# Design review of an antibody Fv against a bacterial DUF4258 domain-containing protein

The binder covered a surface of helices, loops and a short stretch of strand on a bacterial DUF4258 domain-containing protein. Acidic side chains and lysines lay there among small nonpolar patches and exposed backbone. All structures and binding effects described here were predicted by computation, and none was measured in a laboratory.

Target sequence, possibly one domain of the protein: MEGVSKTNWNSKEFLDELANSGVKYNADDLVAVTKTPDGKLVWLENGNSQAGLNHVMNHADDFAKKGIAKDEITDLVMTALNKGEIVGYQGKGTGRPIYKVTFNGETQGVAITVGSNGFIVGANPKSLP

Starting Fv: VH: QVQLQESGPGLVKPSETLSLTCTVSGFSRNFLAIHWVRQAPGKGLEWLGVILIGIGAKYNTPFTSRLTISVDTSKNQFSLKLSSVTAADTAVYYCARKALSGFAHWGQGTLVTVSS VL: EIVLTQSPDFQSVTPKEKVTITCRASQSVGSSLHWYQQKPDQSPKLLIKHASELHSGIPSRFSGSGSGTDFTLTINSLEAEDAATYYCQQLWERPFTFGQGTKLEIK

Numbering runs sequentially along each chain and follows no antibody scheme. Binder residues are marked heavy-chain or light-chain.

At the start, the light chain covered target residues from A60 to D71. The heavy chain met target G67, D75 and the stretch from T102 to E106.

## Trial 1: light-chain S31T and W92Y

With light-chain S31T and W92Y, engagement with the target was predicted to be preserved. In CDR-L1, serine had hydrogen-bonded to target D61 through its backbone and side chain, whereas threonine only grazed target K65. In CDR-L3, tyrosine kept tryptophan's packing against target A60, D61, A64 and K70, and its backbone bond to K70.

Tyrosine also hydrogen-bonded to target D61, perhaps offsetting the lost serine bonds. Elsewhere, light-chain E93 gained contact with target K70, and heavy-chain L100 lost its backbone bond to target G67. Neither mutation was kept.

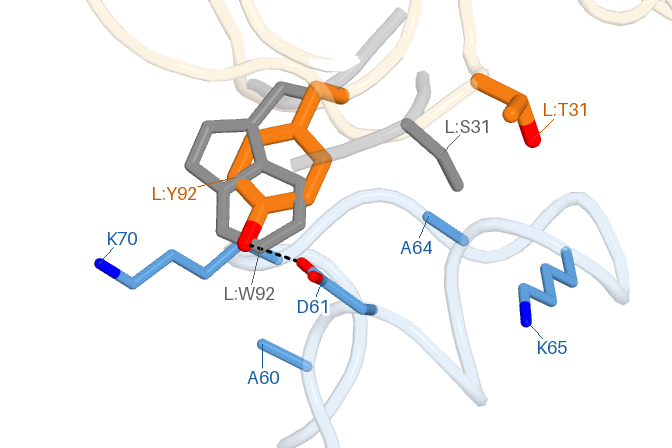
Light-chain S31T and W92Y beside target A60, D61, A64, K65 and K70, with old side chains gray, new ones orange and target residues blue. In every panel, a dashed line is a polar contact in that particular model; the text goes by what most predictions agree on, which may be fewer bonds.

## Trial 2: heavy-chain I55R

Predicted binding after heavy-chain I55R improved. This CDR-H2 position rested against target D75 and F103 with either side chain. The pose shifted, and light-chain R94 lost a hydrogen bond to the backbone of target D71. Arginine plausibly suited the acidic neighborhood while its long stem preserved packing, though no new contact established this. The variant became the current lead.

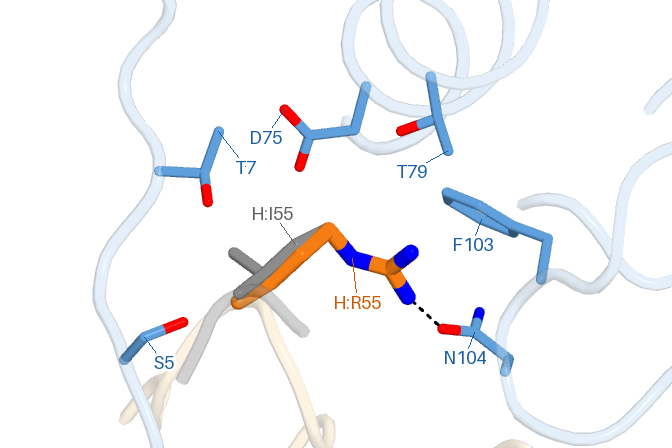
Heavy-chain I55R near target D75, T79, F103 and N104.

## Trial 3: heavy-chain F31L

Heavy-chain F31L left computed affinity about unchanged. Like phenylalanine, leucine in CDR-H1 lay against target T102 and made a backbone hydrogen bond with target G105, so the aromatic ring appeared dispensable. Heavy-chain R55 lost its packing against target D75. The mutation was not carried forward.

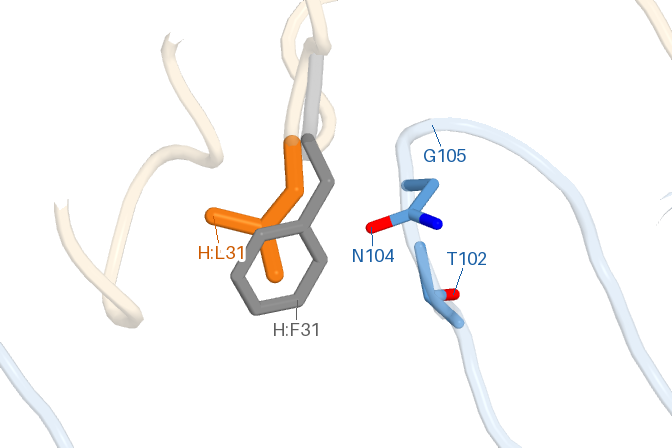
Heavy-chain F31L beside target T102, N104 and G105.

## Trial 4: heavy-chain L52I and light-chain L91T

For the variant with heavy-chain L52I and light-chain L91T, predicted affinity declined sharply. Before and after, the CDR-H2 residue only brushed target E72 and N104, and the CDR-L3 residue only brushed target A69. These contacts did not explain the loss, and the trial did not separate the mutations. Both were dropped.

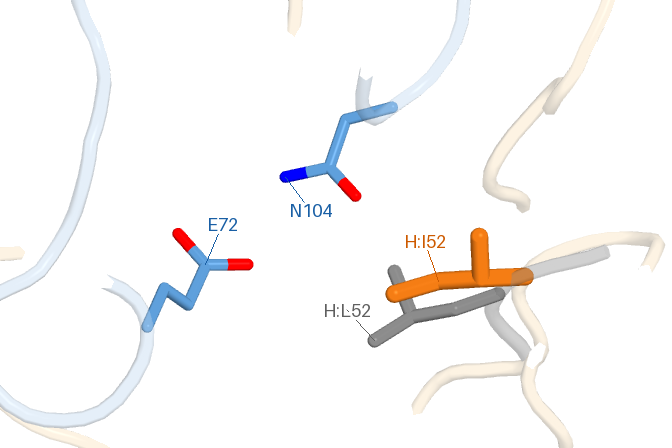
Heavy-chain L52I near target E72 and N104.

## Trial 5: light-chain S31Y

In the light-chain S31Y variant, modelled recognition of the target was far poorer. Serine had hydrogen-bonded to target D61, but the tyrosine variant could not be placed reliably, leaving its contacts unknown. Since threonine had been tolerated alongside light-chain W92Y, the ring may simply have been too large. The current lead kept serine.

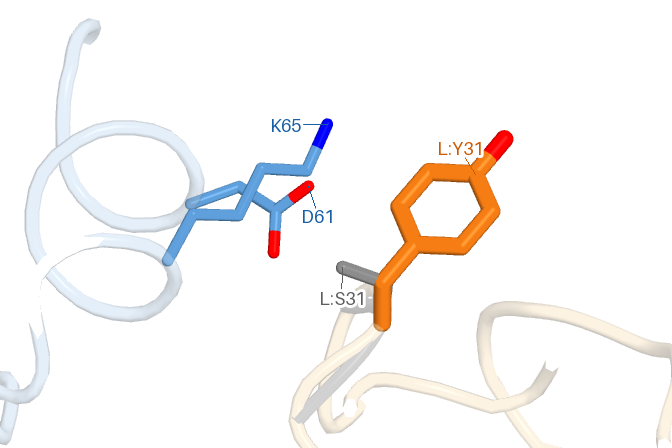
Light-chain S31Y laid onto the earlier design's pose, with target D61 and K65.

## Trial 6: light-chain L91I

Engineered into the current lead, light-chain L91I greatly loosened predicted binding. Leucine had made only glancing contact with target A69, yet isoleucine left the binding arrangement uncertain. The two are the same size, so branching nearer the backbone may have disturbed CDR-L3, whose neighboring residues held the target. The mutation was discarded.

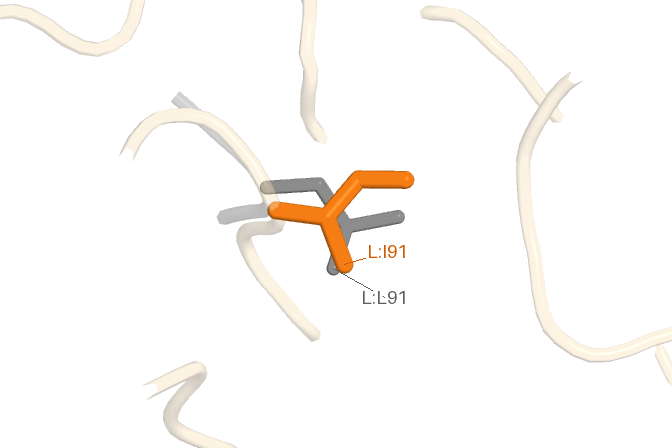
Light-chain L91I, with no target residue close enough to be drawn.

## Trial 7: heavy-chain K98Q and light-chain G30S

With heavy-chain K98Q and light-chain G30S, engagement was expected to be severely impaired. The CDR-H3 lysine had hydrogen-bonded to the backbone of target G67, while the CDR-L1 glycine had scarcely reached target D61. No dependable model of the new complex emerged. Losing lysine's reach and charge or glycine's flexibility could have mattered, but neither was tested alone. The current lead stood.

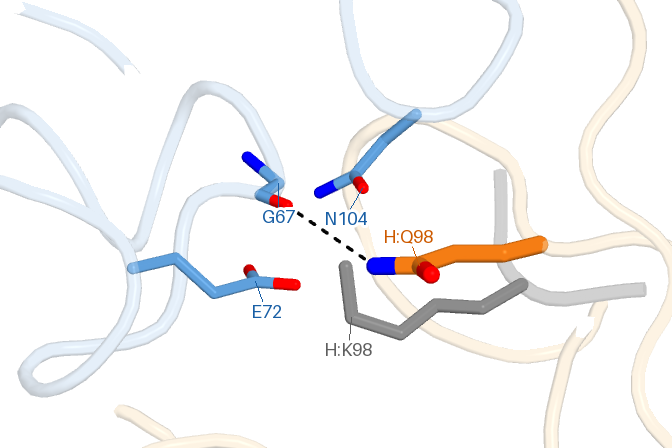
Heavy-chain K98Q with target G67, E72 and N104.

## Trial 8: light-chain L91Y

Predicted binding after light-chain L91Y deteriorated steeply. Leucine had grazed target A69, and with tyrosine the binder's position became uncertain. Together with the isoleucine result and the paired threonine result, this suggested that leucine's particular shape supported the binding loops. Leucine was retained.

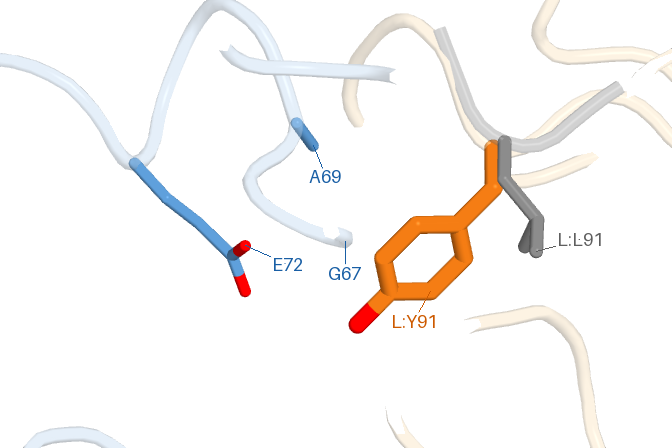
Light-chain L91Y with target G67, A69 and E72.

## Trial 9: heavy-chain L32P and light-chain R94Y

Heavy-chain L32P and light-chain R94Y together raised computed affinity by a large margin. In CDR-L3, arginine had packed against target D71 and E72 and formed salt bridges with both. Tyrosine gave up the bridges, kept the packing and a backbone hydrogen bond to D71, and added contact with target A69 and a hydrogen bond to E72.

In CDR-H1, leucine had skimmed target G105, and proline made no consistent contact. Nearby, however, heavy-chain N30 gained packing against target G105 and a hydrogen bond to target T107. Heavy-chain R55 also gained a salt bridge with target E72. Proline may have stiffened its loop while tyrosine supplied a broader packing surface, but their contributions were not separated. Both entered the current lead.

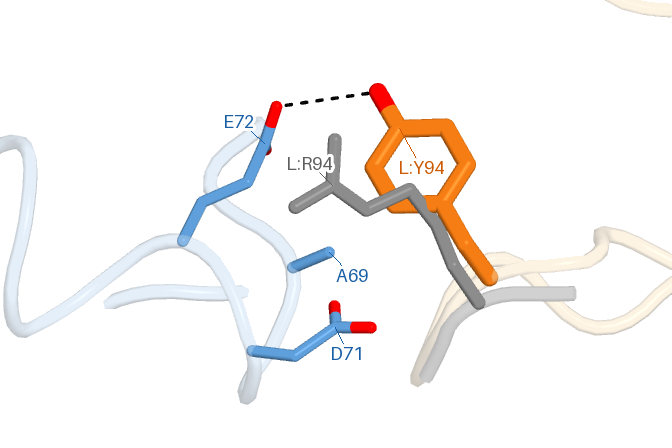
Light-chain R94Y beside target A69, D71 and E72.

## Trial 10: heavy-chain I51V

For the heavy-chain I51V variant, predicted affinity held steady. Isoleucine in CDR-H2 had touched target V4, and the shorter valine made no lasting contact. That patch therefore seemed to contribute little. The current lead was unchanged.

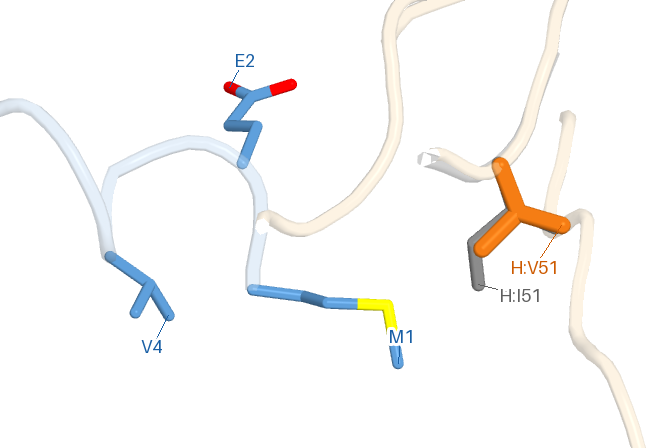
Heavy-chain I51V near target M1, E2 and V4.

## Trial 11: heavy-chain F31V and L52I

In the variant with heavy-chain F31V and L52I, modelled recognition was poorer. Valine grazed target G105 as phenylalanine had, and isoleucine kept leucine's packing against target N104. However, heavy-chain N30 lost its hydrogen bond to target T107.

Both new side chains branch near the backbone and might have altered the loops. Heavy-chain L52I had now appeared in two unfavorable pairs, making it suspect without isolating its effect. Neither mutation was kept.

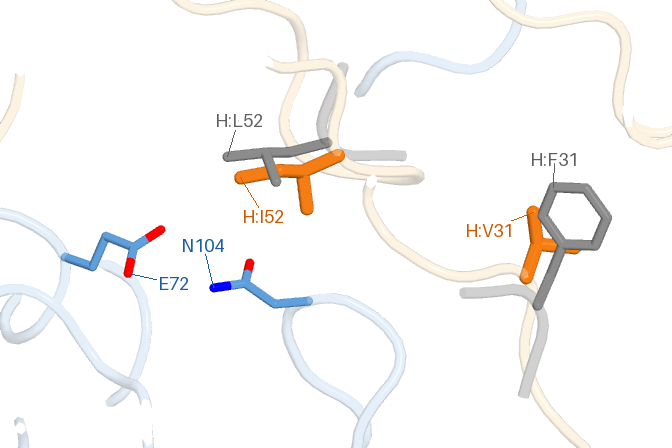
Heavy-chain F31V and L52I with target E72 and N104.

## Trial 12: heavy-chain G54L

Introduced into the current lead, heavy-chain G54L loosened predicted binding. Glycine in CDR-H2 had hydrogen-bonded through its backbone to target T7. Leucine also bonded to T7 and added packing against target D75, T79 and F103. Meanwhile, heavy-chain R55 lost its salt bridge with target E72, its packing against F103 and its hydrogen bond to N104. Leucine apparently gained its contacts at its neighbor's expense, and it was dropped.

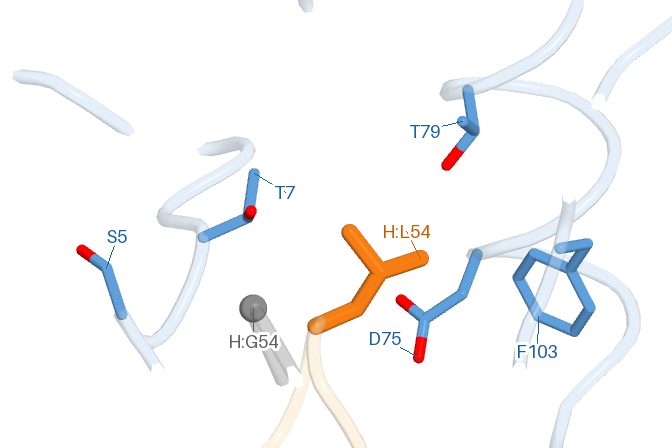
Heavy-chain G54L, with the old binder laid onto the new pose, near target T7, D75, T79 and F103.

## Trial 13: heavy-chain G54D and light-chain S31T

With heavy-chain G54D and light-chain S31T, engagement was expected to be preserved. Aspartate kept the backbone bond to target T7 without costing heavy-chain R55 its contacts, suggesting that glycine was not strictly required. Threonine this time retained serine's hydrogen bonds to target D61 and also packed against it. Heavy-chain I51 lost contact with target V4. Neither mutation was carried forward.

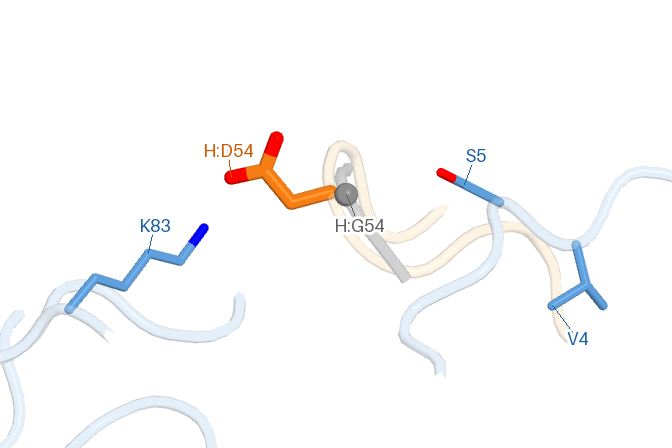
Heavy-chain G54D near target V4, S5 and K83.

## Trial 14: heavy-chain F31L and R55I

Predicted binding after heavy-chain F31L and R55I remained comparable. Leucine, like phenylalanine, only brushed target G105. Isoleucine kept arginine's packing against target D75 and F103 but lost the packing against E72, the salt bridges with E72 and D75, and the hydrogen bond to N104. Contacts also disappeared between heavy-chain N30 and target T107, heavy-chain L100 and target K66, and light-chain Y94 and target A69.

In possible compensation, heavy-chain K58 formed a salt bridge with target D75, and heavy-chain A33 gained packing and a backbone bond with target N104. Arginine's earlier advantage thus seemed to depend on context. The current lead stood.

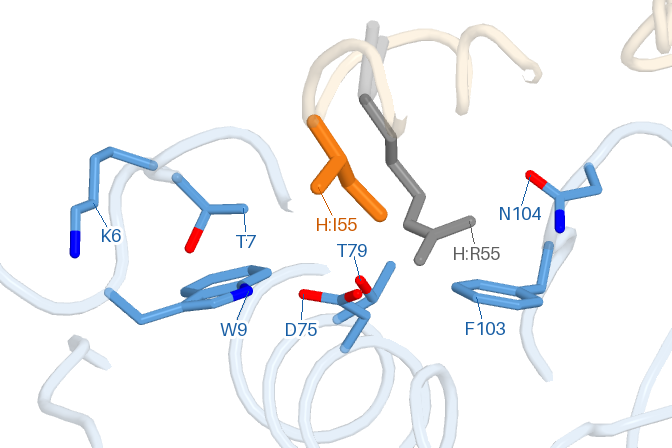
Heavy-chain R55I near target T7, D75, F103 and N104.

## The resulting design and what this target wants

The best design carried heavy-chain L32P and I55R with light-chain R94Y. It was predicted to bind far better than the start, with a confidently modelled interface.

Final Fv: VH: QVQLQESGPGLVKPSETLSLTCTVSGFSRNFPAIHWVRQAPGKGLEWLGVILIGRGAKYNTPFTSRLTISVDTSKNQFSLKLSSVTAADTAVYYCARKALSGFAHWGQGTLVTVSS VL: EIVLTQSPDFQSVTPKEKVTITCRASQSVGSSLHWYQQKPDQSPKLLIKHASELHSGIPSRFSGSGSGTDFTLTINSLEAEDAATYYCQQLWEYPFTFGQGTKLEIK

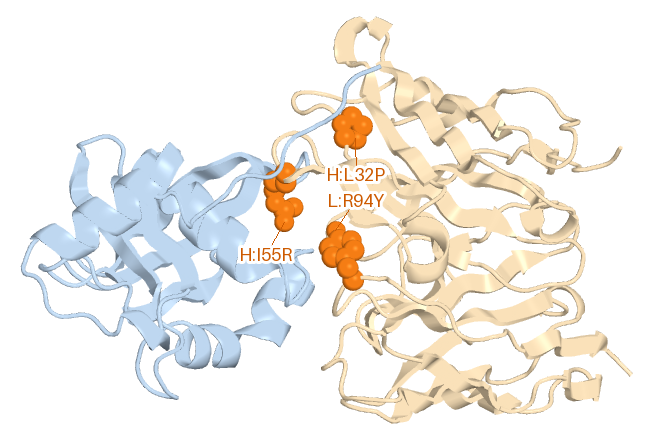
The whole final complex, with the target pale blue, the binder pale orange and side chains that differ from the start as orange spheres.

On the light chain, the predictions favored a small hydroxyl side chain at position 31 for target D61, and an aromatic at 92 against target A60, A64 and K70. They also favored tyrosine at 94 against target A69, D71 and E72, paired with heavy-chain P32.

On the heavy chain, they favored a side chain at 55 that packed against target D75 and F103. Arginine added charge pairing, although isoleucine sufficed in a later paired variant. The modelled interface also rested on heavy-chain N30 at target T107, heavy-chain R97 at target E106, and heavy-chain K98 and L100 at the backbone of target G67. None of these four was varied alone.

The predictions argued against replacing light-chain L91, despite its minimal target contact, and against bulky side chains at light-chain 31 or heavy-chain 54. Heavy-chain F31V, L52I and K98Q and light-chain G30S also warranted caution, though each was unfavorable only as part of a pair.